# Changes to a minibinder against ribosomal protein uS9

The target was the bacterial small ribosomal subunit protein uS9.

Target sequence: MEGYAATGRRKTATAQVRMKAGKGNMMVNKRTIDDYFPRKTYIKIIKEPLEKVDFLDRFDVEAKVKGGGLTGQAEAIRLGLSRILLKINPELKGILKKAGFLTRDPRMKERKKPGLTGARARHQIPKR

Starting minibinder sequence: GHMSPDARRLVAEFRRKVEALRKKGRPTRRQIADAFGEVLEKDETKEVIEALSRARFEERKKLQ

Modelled complex:
């Protein structure tokens, strides 16, 4: 089986994420997720989308991460996984968006148009 | 047509498992997820993963 792939970004962290049907094995930069992340809170962040859609333990995950700190890396993986879930079932978009798992890089600010009223008065500048 | 006969059969098998659970009471999310996994193990192609995932999400929505 060749699985699904997507990228995720958070702050300066980038994650290239792959997923395939399996037994729930999770690897990050060729190390197990428990070996790579020193605290369970990072692991929880990564597992959130799979738990939300009840996919935990049914798929193997491999991620290559670079940049940023551990929280940013975990959140980048989470975004990549959420994008993979959308490829599998687009109807999941609602619950993943409501949970906040599809938020892009915060430097992009979720604005459709530059110069919106209110925000324009003291524009803090989207980092895009 | 849109879904292969093999994928159609597996989706039907999954739906029968969930219906059997409903005859015994209100199924839990875990019970539906277990039924999904049992059927997925028979064919892990992308077509089957996607068809079963849609069917499972539909069944899960009925619990809410």
């Amino acid at each position: 089986m060749e699985g699904y792939a997507a990228t995720g970004r958070r702050k300066t962290a980038t994650a290239q994420v792959r997923m395939k049907a399996g037994k729930g094995n999770m690897m990050v930069n060729k190390r197990t997720i428990d070996d790579y992340f020193p605290r369970k809170t990072y692991i929880k962040i990564i597992k959130e989308p799979l738990e939300k859609v009840d996919f935990l333990d049914r798929f193997d995950v491999e991620a290559k991460v670079k940049g940023g700190g551990l929280t940013g890396q975990a959140e980048a993986i989470r975004l990549g996984l959420s994008r993979i879930l959308l490829k599998i079932n687009p109807e999941l978009k609602g619950i993943l968006k409501k949970a906040g798992f599809l938020t892009r890089d915060p430097r992009m600010k979720e604005r459709k148009k530059p110069g919106l009223t209110g925000a324009r008065a003291r524009h803090q500048i989207p980092k895009r | 047509g849109h879904m292969s006969p093999d994928a159609r059969r597996l989706v039907a098998e999954f739906r029968r498992k969930v219906e059997a659970l409903r005859k015994k009471g209100r199924p839990t999310r875990r019970q539906i997820a277990d039924a999904f996994g049992e059927v997925l193990e028979k064919d892990e192609t992308k077509e089957v993963i996607e068809a079963l995932s849609r069917a499972r999400f539909e069944e899960r929505k009925k619990l809410q």

Every structure and every effect on binding described here came from a computational prediction, and none was measured.

1. The first round made the change E58R in the binder's third helix, and predicted binding was improved. Glu58 had sat close to Glu91 of the target, putting two negative charges side by side, whereas Arg58 formed a salt bridge with that same residue. The gain most likely came from turning a repulsion into an attraction. This variant became the parent, the best design so far and the one on which further changes were made.

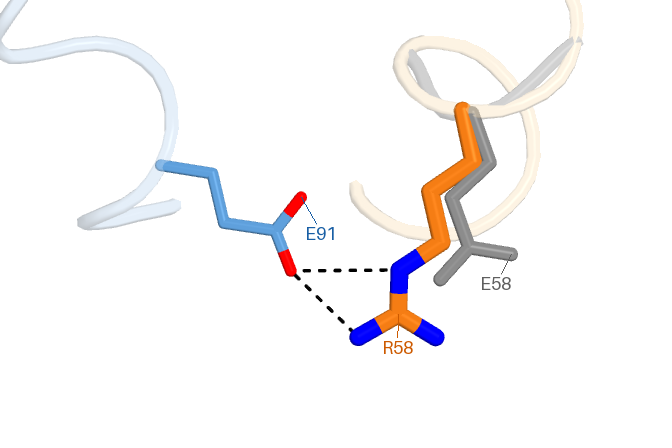
E58R beside target Glu91, with the old side chain in gray, the new one in orange and the target in blue. Only one of the repeated predictions is pictured each time, with dashes for its possible hydrogen bonds; some don't hold up in repeat predictions, and the text doesn't count them.

2. K46P, near the start of helix 3, was predicted to weaken binding greatly. Lys46 had lain against target Gly3 and Tyr4 and made a hydrogen bond to the Gly3 backbone, while Pro46 only grazed Tyr4. Proline has neither the reach of lysine nor a hydrogen bond donor, and the loss of those contacts, with nothing gained elsewhere, probably explained the drop. The parent was kept.

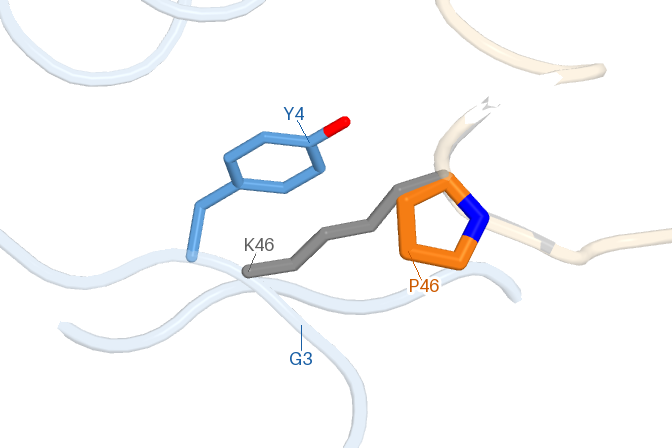
K46P with target Gly3 and Tyr4.

3. With R30K in helix 2 and K46P made together, predicted binding was weaker than the parent's. Pro46 again gave up the hydrogen bond to target Gly3 and kept only a marginal contact with Tyr4. Neither arginine nor lysine at binder position 30 engaged the target consistently, so the contacts did not explain why the penalty was milder than for K46P alone. The pair was discarded.

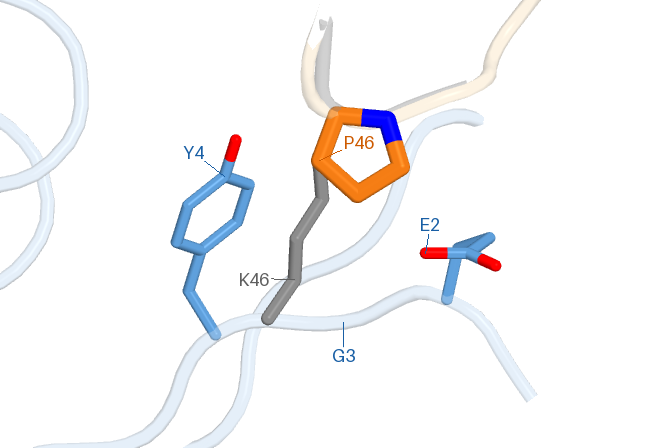
K46P in round 3, with target Glu2, Gly3 and Tyr4.

4. Pairing A12E in helix 1 with K46P was predicted to be deleterious, and the parent stayed as it was. Binder residue 12 made no lasting contact with the target as either alanine or glutamate, and the proline lost the same hold on target Gly3 and Tyr4 as before. Here too the drop was smaller than in round 2, for no reason evident at the interface.

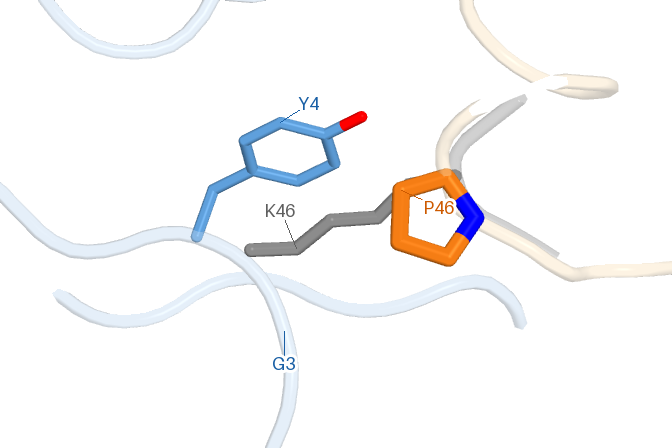
K46P in round 4, with target Gly3 and Tyr4.

5. This round combined F36Y in helix 2 with E50Q in helix 3, and predicted binding was sharply reduced. In the parent, Phe36 rested against target Phe55, while Glu50 made a hydrogen bond to target Tyr4 and packed against both Tyr4 and Ile88. The variant could not be placed reliably on the target, so its contacts were unknown. A hydroxyl added to a hydrophobic contact could have been costly, as could a neutral amide replacing a charged hydrogen bond acceptor, but the two effects could not be separated.

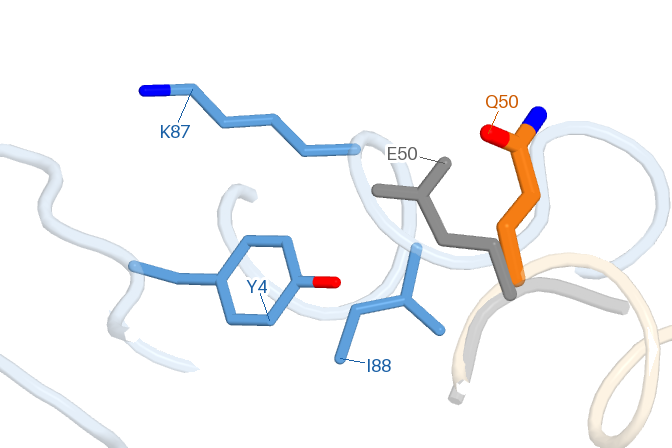
E50Q with target Tyr4, Lys87 and Ile88.

6. F36Y together with R58L was expected to hurt binding badly. Tyr36 still lay against target Phe55 and also contacted the target's Arg58. On the binder, replacing Arg58 with leucine removed the salt bridge to target Glu91 and left only a glancing contact. Given the first round, losing that charge pair was a plausible cause, although the tyrosine was never tested alone and may have contributed.

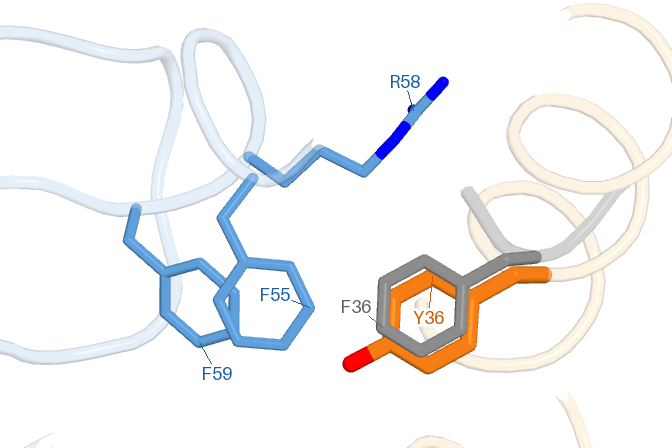
F36Y with target Phe55, Arg58 and Phe59.

7. Predicted binding was much weaker with the single change K46V. No dependable binding arrangement emerged, so there were no new contacts to compare with those of Lys46. Valine is short and branched at the beta carbon, and its side chain cannot donate a hydrogen bond to the backbone of target Gly3. Like the proline variants, it suggested that this parent relied on the lysine to secure one end of helix 3.

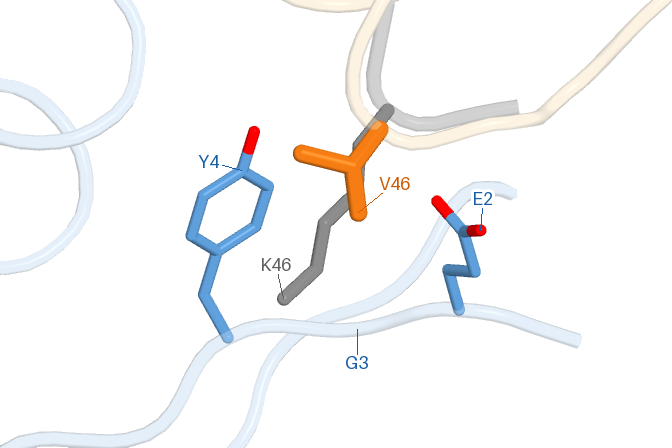
K46V with target Glu2, Gly3 and Tyr4.

8. R60Y, toward the end of helix 3, left predicted binding essentially unchanged. Arg60 had made a salt bridge with target Asp54 and a hydrogen bond to the backbone of target Lys52. Tyr60 instead packed against Asp54 and hydrogen bonded to it, while the binder's Arg29 picked up a bond to the Lys52 backbone. The new interactions apparently made up for the old ones, since both target residues still had partners. With no clear advantage, the change was not carried forward.

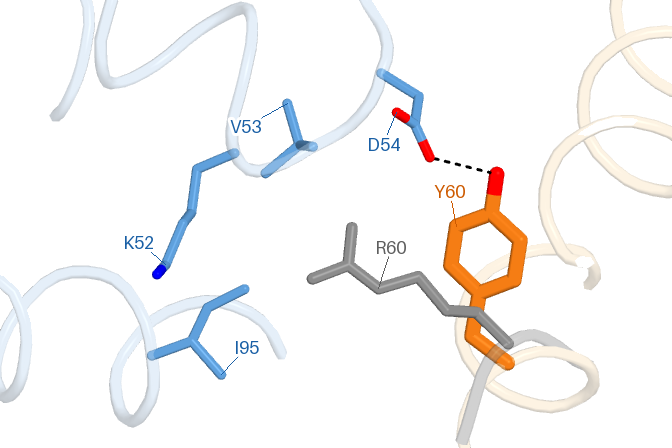
R60Y with target Lys52, Val53, Asp54 and Ile95.

9. L40F in helix 2, combined with R60E, was predicted to be strongly deleterious. Leu40 had only brushed target Phe59, whereas Arg60 had engaged target Asp54 and the Lys52 backbone. The variant's position on the target was too uncertain to read contacts from. Glutamate at position 60 would have faced the negative charge of Asp54, a problem that the neutral tyrosine avoided, but the larger ring at position 40 might also have fitted poorly.

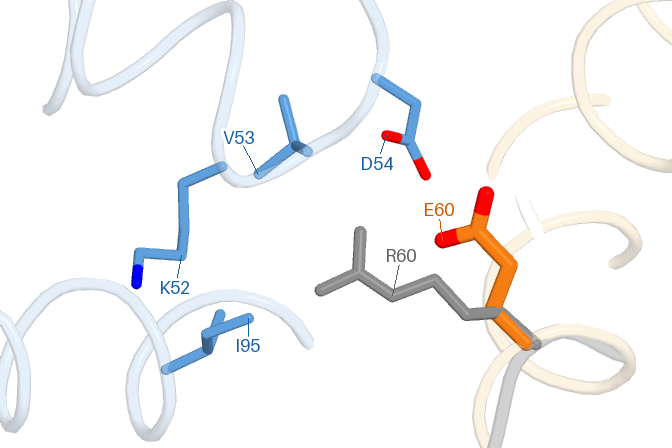
R60E laid onto the parent's pose, with target Lys52, Val53, Asp54 and Ile95.

10. Making F36W along with I49M in helix 3 greatly reduced predicted binding. Both original residues had met hydrophobic parts of the target, with Phe36 against Phe55 and Ile49 against Tyr4, Phe59 and Ile88. No trustworthy model of the new complex was obtained. Tryptophan is bulkier than phenylalanine, and methionine is longer and more flexible than isoleucine, so shape may have mattered beyond hydrophobicity at one or both sites.

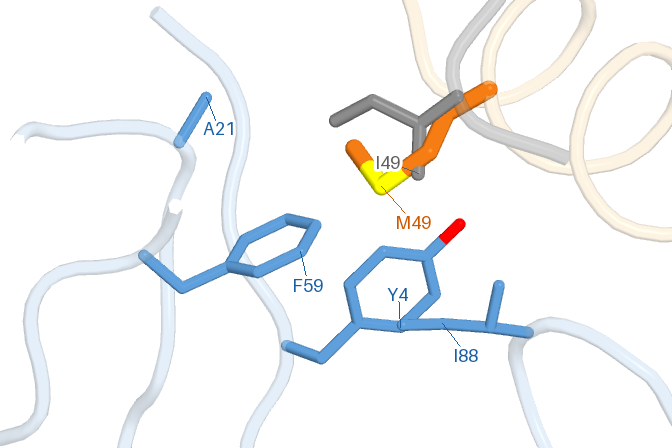
I49M with target Tyr4, Ala21, Phe59 and Ile88.

11. The pair I49W and R58M was predicted to weaken binding severely, and this variant also lacked a well-defined position on the target. An indole may have been too large for the space Ile49 occupied among target Tyr4, Phe59 and Ile88. Methionine at binder position 58, being uncharged, could not have kept the salt bridge to target Glu91. Either change could have accounted for the result, and neither was retained.

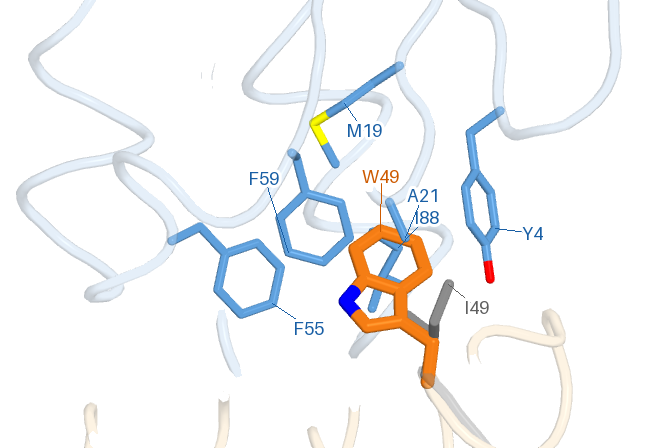
I49W laid onto the parent's pose, with target Tyr4, Met19, Ala21, Phe55, Phe59 and Ile88.

12. With E44L in the loop before helix 3 and K46M just beyond it, predicted binding was far weaker. Leu44 sat against target Ala21, as Glu44 had. Met46 kept the packing against target Tyr4 but lost both the contact with Gly3 and the hydrogen bond to its backbone. New hydrogen bonds appeared elsewhere, from binder Arg29 to the target Lys52 backbone and between the binder Ser53 backbone and target Asn89, yet did not rescue the design. The missing lysine amino group was a reasonable suspect, though a cost from E44L could not be excluded.

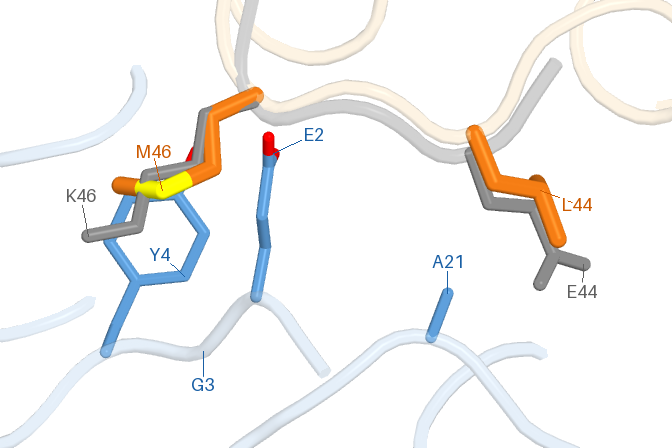
K46M and E44L with target Glu2, Gly3, Tyr4 and Ala21.

13. R29P, early in helix 2, was expected to hurt binding a great deal. The salt bridge from Arg29 to target Asp54 disappeared, and Pro29 scarcely reached that residue. The effect also spread to helix 3, where binder Arg60 lost its hydrogen bond to the target Lys52 backbone. As this was a single change, it pointed to Arg29 as an important support for this side of the interface, although proline may also have altered the local backbone.

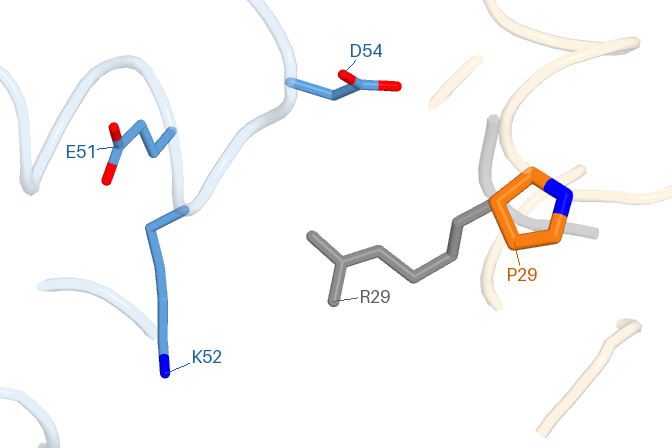
R29P with target Glu51, Lys52 and Asp54.

14. Predicted binding was markedly reduced when R54Y and F57H were made together in helix 3. Arg54 had been peripheral, lightly touching target Asn89, Pro90 and Glu91, whereas Phe57 had packed against target Glu91, Leu92 and Ile95. The prediction did not settle on a credible complex. A smaller, more polar histidine would probably have suited the leucine and isoleucine less well, but its effect could not be told apart from that of the tyrosine.

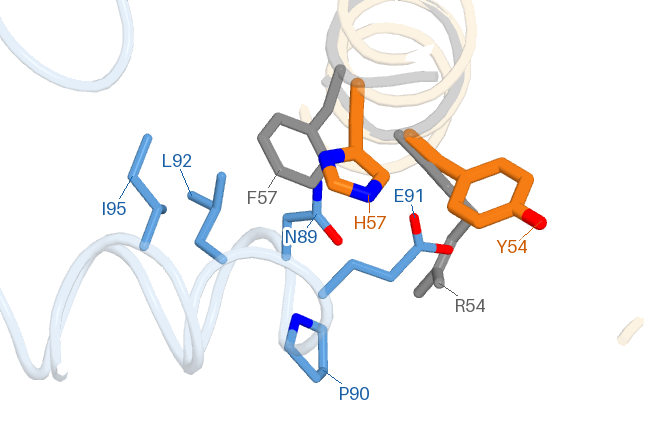
F57H and R54Y laid onto the parent's pose, with target Asn89, Pro90, Glu91, Leu92 and Ile95.

15. I49V was predicted to weaken binding. Val49 still contacted target Phe59 and Ile88 but, being one carbon smaller, no longer reached Tyr4 as the parent's isoleucine did. The simplest reading was that valine filled this hydrophobic patch less completely. The parent, which still differed from the start only by E58R, was kept.

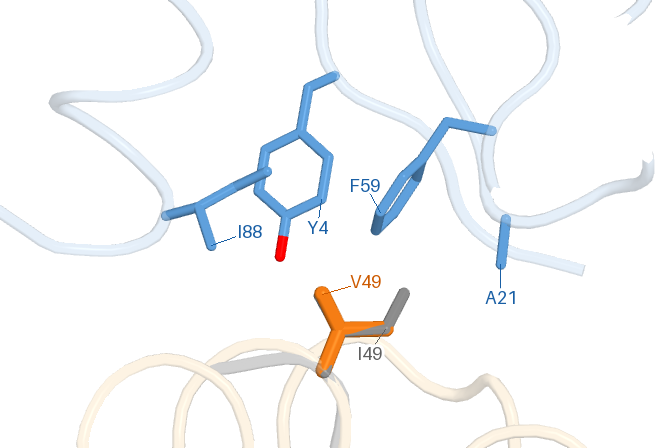
I49V with target Tyr4, Ala21, Phe59 and Ile88.

16. K46P was combined with R56Q in helix 3, and predicted binding was much stronger, making this the new parent. Pro46 again lost the bond to target Gly3 and only grazed Tyr4. Arg56 had made a salt bridge with target Asp54, a hydrogen bond to the Val53 backbone and a packing contact with Phe55, whereas Gln56 merely skimmed all three. The gains appeared at binder Arg29, which now packed against Asp54 and hydrogen bonded to the backbones of target Glu51 and Lys52. Only R56Q distinguished this variant from that of round 2, so it accounted for the reversal, at least alongside Pro46. Binder arginines 29, 56 and 60 had all converged on Asp54, and removing one may have eased crowding and repulsion enough for Arg29 to settle in. Whether the proline helped here or was simply tolerated remained unknown.

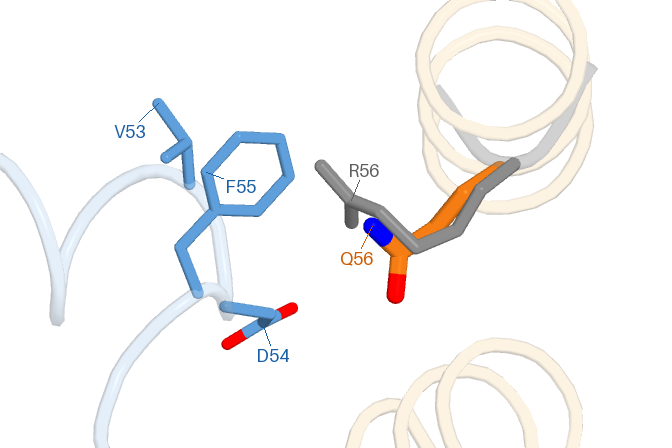
R56Q with target Val53, Asp54 and Phe55.

The best design was that of round 16, which carried K46P, R56Q and E58R and was predicted, with a confidently modelled interface, to bind far better than the start.

Final sequence: GHMSPDARRLVAEFRRKVEALRKKGRPTRRQIADAFGEVLEKDETPEVIEALSRAQFRERKKLQ

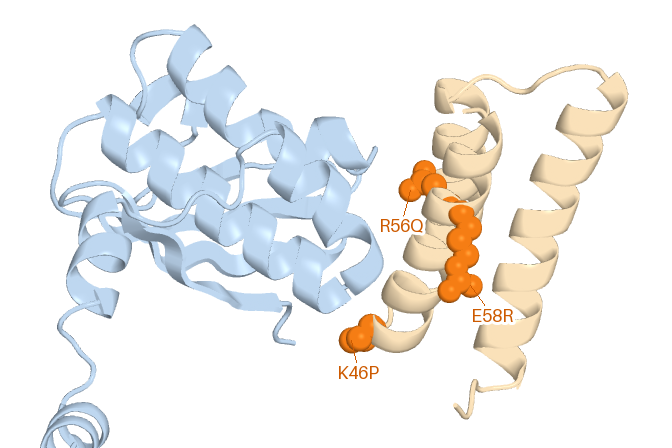
The whole final complex, with the target in pale blue, the binder in pale orange and the side chains changed by K46P, R56Q and E58R as orange spheres.

Taken together, the predictions favored a hydrophobic center flanked by well-placed positive charges. In the final model, binder Phe36 and Leu40 met target Phe59, with Phe36 also covering Phe55. Binder Ile49 lay against target Phe59 and Ile88, and binder Phe57 against target Leu92 and Ile95. Isoleucine was preferred to valine at position 49. Every variant that altered the size or polarity of residues 36, 40 or 57, or replaced Glu50, the hydrogen bond partner of target Tyr4, fared poorly, although all of those changes came in pairs.

Around that center, the predictions favored arginine at binder position 58 opposite target Glu91, and arginine at 29 reaching target Asp54 and the nearby backbone. Position 60 accepted either arginine or tyrosine as a partner for Asp54, and binder Asp34, which was never varied, paired with target Arg58. At position 56, glutamine was preferred to a third arginine near Asp54, at least with proline at 46. The predictions argued against placing acidic side chains opposite the target's carboxylates, against proline at 29, and against giving up Lys46 while Arg56 was still present.